Side-chain changes in a minibinder for an HTH cro/C1-type domain-containing protein

The starting design was a 94-residue minibinder that rested its first, third and fourth helices against the target, an HTH cro/C1-type domain-containing protein. All structures and binding outcomes described here were predicted by computation, and none was measured.

Target sequence: MRISYNPLWKLLIDREMNKKELRELSGISTASIAKLGKGENITTDVLLRICTALNCQISDIMETVPDAESEEQSDNADTGGIE

Starting binder sequence: SARYILSEFAKFIYFLVMNFGDETDEKVAASKGIPDLRYVINTAKRDLRRLLREGVSPDEIIEEIKKFFRRKGKEDEIDKAVNAFYKILELVLQ

Co-folded model of the target and the binder:
């Protein structure tokens, strides 16, 4: 199992925000934004700052994904089926 | 609907340009190893494939992108946005 921040990127896109605007609104560092983009670990304090800025829950900005769920299943997300 | 997908695609192009700007060509080429960029580019490709399948022309897509950037007050970034669109289109047509 690993952490994905893809929900965060989708939320920003839906709100027509970029990473610079998130950084400015939340007060998190440029290093923290870079770690998020790379999928690296960040502190829960950073997560709380983001959620406060976006008025959302932690579950809205991150998710767990299986390590065995490689790129092929992610690329087929458009099917809408059980697969 | 095609209208919803077109609006969503413009938002992905906006996010791509505003975060990666002058380096868009290089970032598109390197996206496989960069999780956020990979997500954005893969989703933009999927949206574009759907738009083309539904008969939306590249010219119509470009006009929606231009409208979006004008609304955001980023008219001076439109050339970059059109270039980013053509790079995504190139990937889809391979």
């Amino acid at each position: 199992m690993r952490i994905s921040y893809n929900p965060l990127w989708k939320l920003l896109i839906d709100r027509e925000m970029n990473k610079k605007e998130l950084r400015e609104l939340s007060g998190i560092s440029t290093a923290s934004i870079a770690k998020l983009g790379k999928g690296e670990n960040i502190t829960t304090d950073v997560l709380l700052r983001i959620c406060t800025a976006l008025n959302c829950q932690i579950s809205d900005i991150m998710e767990t994904v299986p390590d065995a769920e490689s790129e092929e299943q992610s690329d087929n997300a458009d099917t809408g089926g059980i697969e | 609907s095609a209208r919803y997908i077109l609006s969503e695609f413009a938002k992905f192009i906006y996010f791509l340009v505003m975060n990666f700007g002058d380096e868009t060509d290089e970032k598109v080429a390197a996206s496989k190893g960069i999780p956020d960029l990979r997500y954005v580019i893969n989703t933009a490709k999927r949206d574009l494939r759907r738009l083309l399948r539904e008969g939306v022309s590249p010219d119509e897509i470009i006009e929606e992108i231009k409208k979006f950037f004008r609304r955001k007050g980023k008219e001076d970034e439109i050339d970059k946005a059109v270039n980013a669109f053509y790079k995504i289109l190139e990937l889809v047509l391979q």

Along binder helix 1, K11, F12, F15, M18 and N19 covered the target stretch from L12 to K19. On helix 3, P35 and D36 met target W9, K19, G37 and K38, while R38 touched target E71 and Y39 lay against target N6, W9 and K10. Helix 4 gathered F68, R71 and K72 around target E16. Each mutant was built on the current lead, the best design up to that point, and compared with it.

In the prediction, F15I appeared to compromise binding severely. The phenylalanine had lain against target L12, I13 and N18, and with isoleucine the binder could not be placed reliably. Hydrophobicity alone seemed insufficient here.

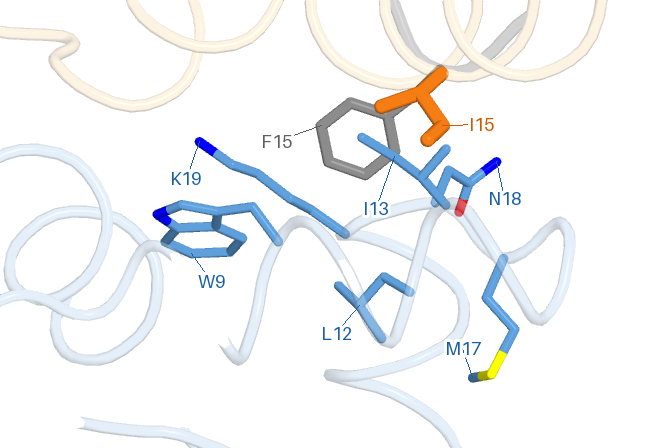
F15I laid onto the earlier pose, with the old side chain gray, the new one orange, and target W9, L12, I13, M17, N18 and K19 blue. Dashes in these pictures mark polar contacts in a single prediction; the discussion ignores those that don't recur across predictions.

Once F15P was made, the modelled interaction was badly undermined. Again no dependable complex emerged. Proline removed the ring that had covered target L12 and I13, and probably distorted helix 1 as well.

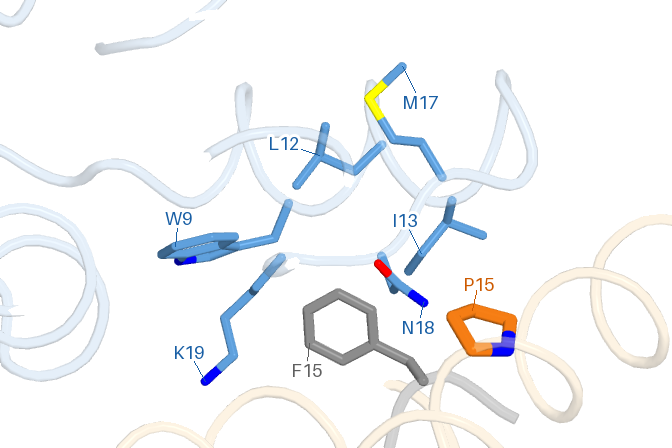
F15P with target W9, L12, I13, M17, N18 and K19.

F68R was a large predicted regression from the current lead. The phenylalanine had rested on target E16. Arginine formed a salt bridge to that glutamate, but binder R71 lost its own, suggesting that the added positive charge competed with those already present.

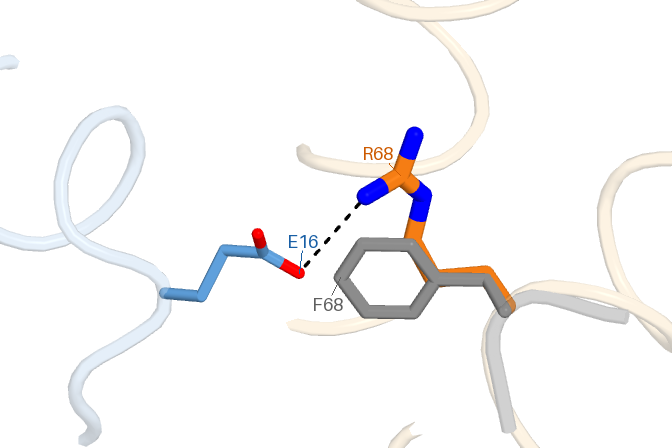
F68R beside target E16.

Against the target, K11R made for an essentially unchanged binder in the model. Lysine had touched target E16, whereas arginine also reached I13 and formed a salt bridge with D14. Binder E8 gained a salt bridge to target K10 but came near the like-charged D14, which may have offset the gains. The change was not kept.

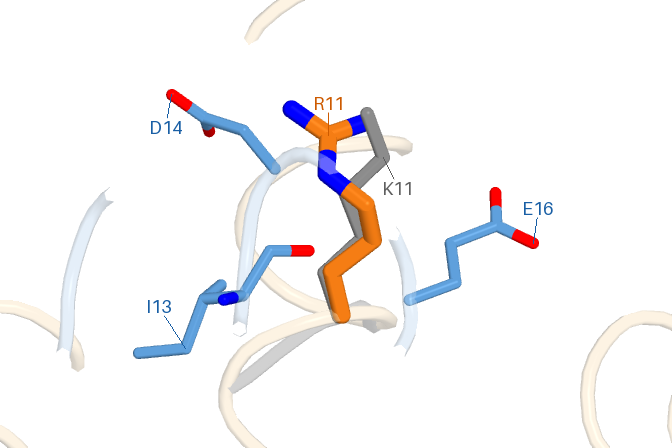
K11R with target I13, D14 and E16.

Y39V appeared to reduce predicted binding sharply. Tyrosine had spanned target N6, W9 and K10, and the mutant had no trustworthy placement. Valine was probably too short to cover that surface.

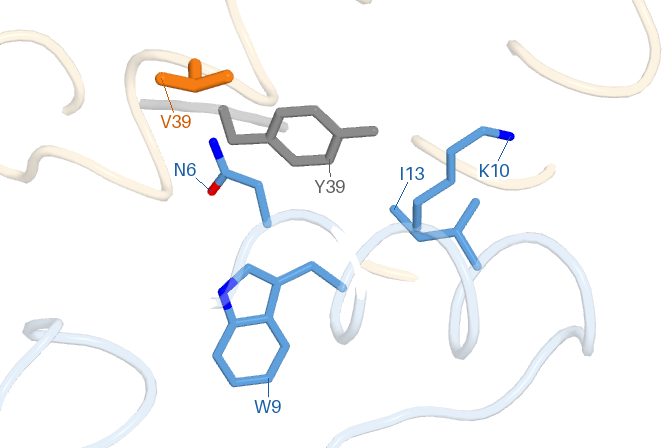
Y39V laid onto the earlier pose, with target N6, W9, K10 and I13.

Once E8Q and R38M were made together, the computed interaction was strengthened, and this mutant became the current lead. On helix 1, E8 had only grazed target K10, while the neutral glutamine hydrogen-bonded to target D14. Methionine kept the arginine's contact with target E71. Removing a negative charge near D14 plausibly helped, but neither change was tested alone.

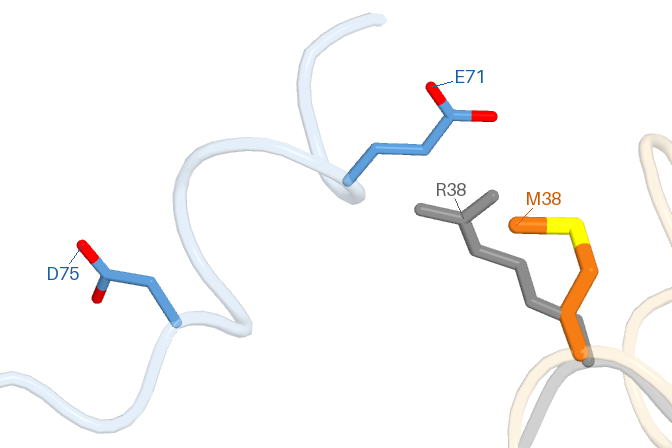
R38M with target E71 and D75.

N19I marked a steep predicted decline from the current lead. The asparagine had hydrogen-bonded to the backbone of target K19, which an isoleucine side chain cannot do. That loss may explain why the model found no convincing arrangement of the two chains.

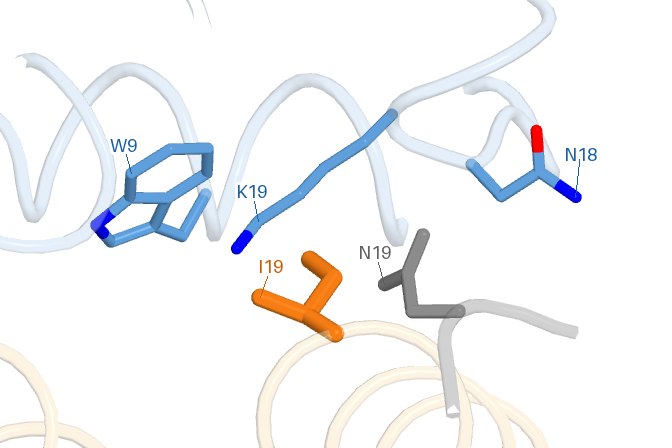
N19I with target W9, N18 and K19.

F15V with R46H made for a far worse predicted binder. F15 had covered target L12, I13 and N18, while R46 on helix 3 had merely brushed target N76 and T79. The mutant could not be positioned with confidence. The earlier mutants at position 15 pointed to the lost ring, although a contribution from R46H could not be excluded.

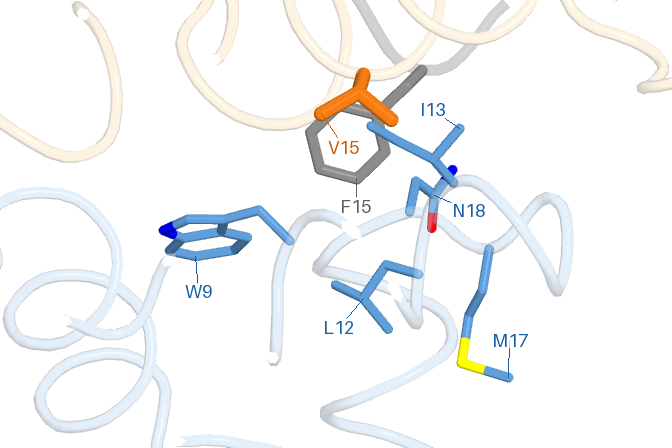
F15V with target W9, L12, I13, M17 and N18.

In the model, P35V with K72L appeared to compromise binding. Valine retained the proline's contact with target K38 and added a backbone hydrogen bond to target G37, and binder F15 gained contact with target W9 and K19. Leucine, however, gave up the lysine's salt bridge and scarcely reached target E16. This seemed the likelier cause, though the changes were not separated.

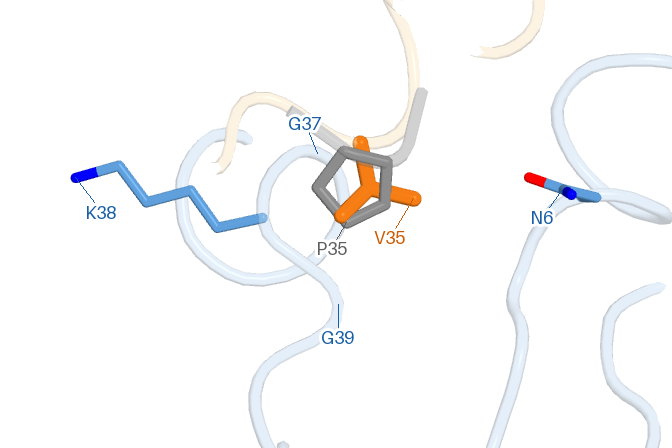
P35V with target N6, G37, K38 and G39.

Once F20D was made, the expected interaction was weakened. This helix 1 position lay at the rim, skimming target K19 as phenylalanine and target K20 as aspartate. Binder Y14 gained contacts with target M17 and N18 and a hydrogen bond to E21, but binder K72 lost its salt bridge to target E16. The cost may therefore have been indirect.

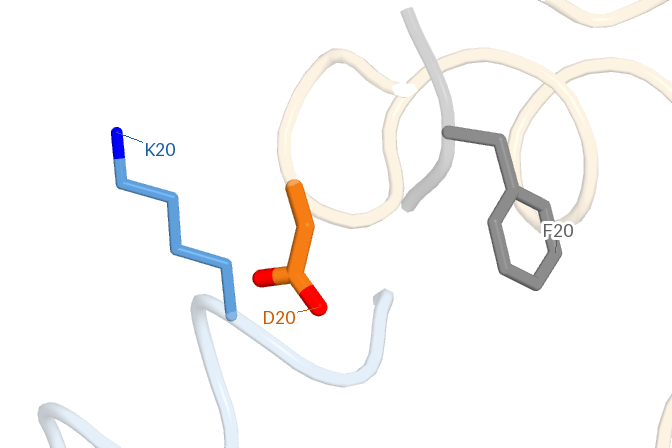
F20D near target K20, with the old binder laid onto the new pose.

D36W was a major predicted step back from the current lead. The aspartate had fitted against target W9 and G37, with a salt bridge to target K19 and a backbone hydrogen bond to G37. Tryptophan left the binding mode unresolved, presumably because it removed the charge and crowded the site.

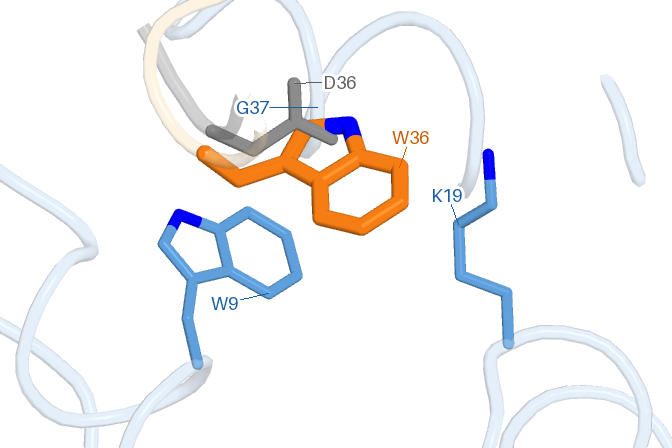
D36W with target W9, K19 and G37.

Against the target, Y39H made for a much poorer binder in the prediction. No reliable interface replaced the one in which tyrosine had met target N6, W9 and K10. As with valine, the smaller side chain probably covered too little of this patch, despite being aromatic.

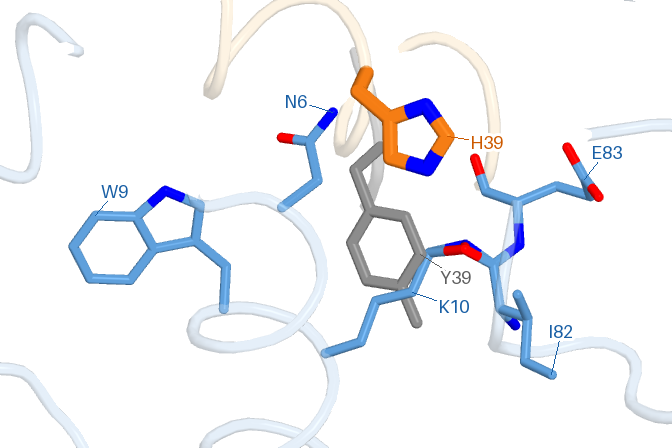
Y39H with target N6, W9, K10, I82 and E83.

S7R with P35E appeared neutral for predicted binding, and neither change was kept. Position 7 on helix 1 made no lasting target contact in either form. Glutamate preserved the contact with target K38 and added a salt bridge to target R2 and a backbone hydrogen bond to G37. Binder F15 also reached target W9 and K19, and binder K72 bonded to the backbone of target E16. The contacts did not explain why these additions brought no gain.

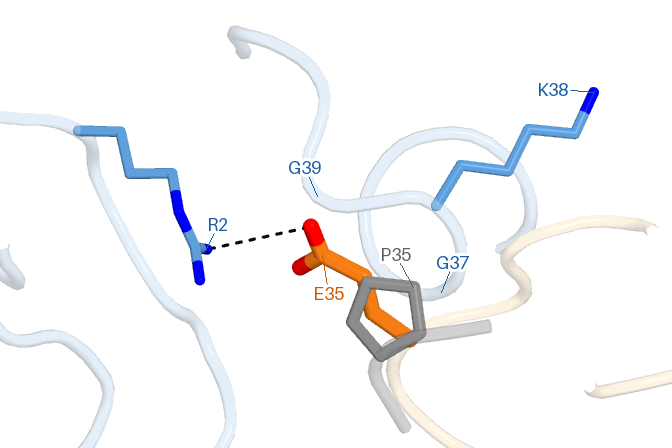
P35E with target R2, G37, K38 and G39.

Once S1H and K72Y were made, the modelled interaction was severely undermined. The terminal serine had made no persistent target contact, whereas K72 had paired with target E16. The mutant's position on the target was uncertain. Loss of the salt bridge was the more plausible cause, though it was not isolated.

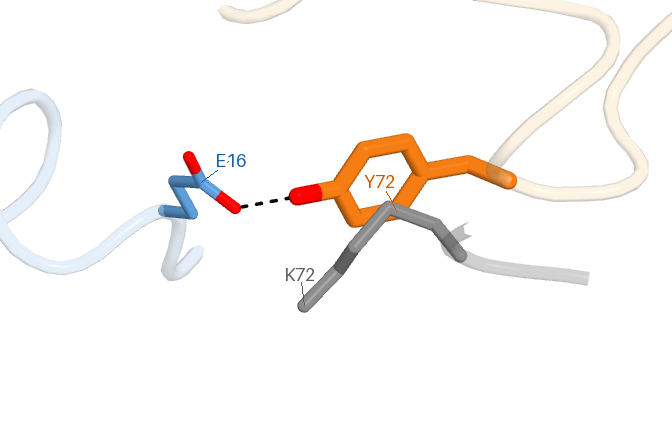
K72Y beside target E16.

E23L was a predicted improvement on the current lead and was carried forward. Neither residue at this loop position touched the target consistently. The binder shifted, however, bringing F15 against target W9 and letting K72 hydrogen-bond to the backbone of target E16. The benefit seemed indirect, and the contacts did not reveal what drove the shift.

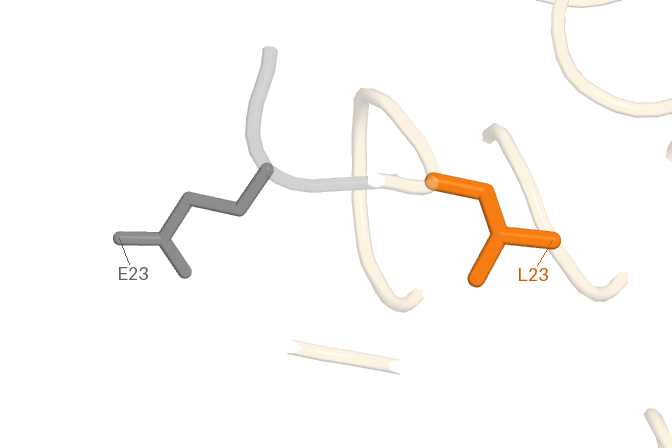
E23L with the old binder laid onto the new pose and no target residue near enough to draw.

F12S made for a better predicted binder and joined the current lead. Phenylalanine had leaned on target I13, which serine hardly reached. Binder K11 gained contact with target D14, while binder F15 lost contact with target N18. The smaller residue may have let helix 1 settle differently, but the contacts gave no clear explanation.

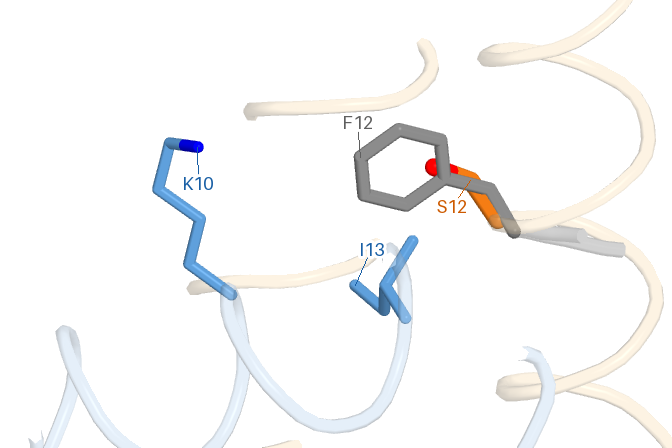
F12S with target K10 and I13.

In the computation, I34M appeared neutral and was not retained. Both hydrophobic side chains at this loop position only glanced off target G37, consistent with a peripheral role.

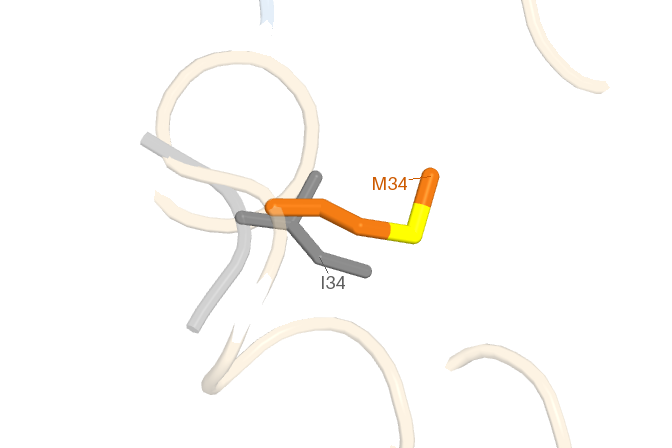
I34M, with no target residue near enough to draw.

The best design overall carried E8Q, F12S, E23L and R38M. It ranked far above the starting design in predicted binding, and its interface was modelled with confidence.

Final binder sequence: SARYILSQFAKSIYFLVMNFGDLTDEKVAASKGIPDLMYVINTAKRDLRRLLREGVSPDEIIEEIKKFFRRKGKEDEIDKAVNAFYKILELVLQ

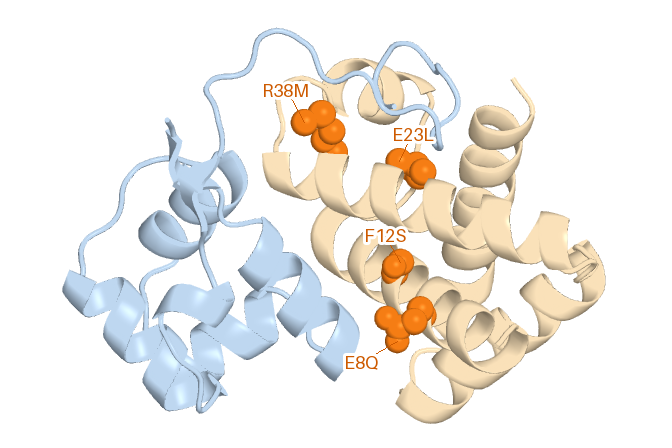
The final complex, with the target pale blue, the binder pale orange, and side chains that differ from the start as orange spheres.

For this target, the predictions favored large aromatic residues at two binder positions: phenylalanine at 15, against target W9, L12 and I13, and tyrosine at 39, against target N6, W9 and K10. They also favored asparagine at 19 to bond with the backbone of target K19, and aspartate at 36 to pair with its charge. Target E16 was best accommodated by binder F68 alongside the positive R71 and K72. Around this core, the preferred combination was a neutral hydrogen-bonding glutamine at 8 facing target D14 together with methionine at 38, a small serine at 12, and leucine in the loop at 23.

The predictions argued against smaller side chains at binder positions 15 and 39, hydrophobic replacements at 19 and 36, another positive charge at 68, aspartate at 20 and, less certainly, loss of the lysine at 72. Extra salt bridges from positions 11 and 35 came with no computed advantage, so added contacts alone were a poor guide to a better design.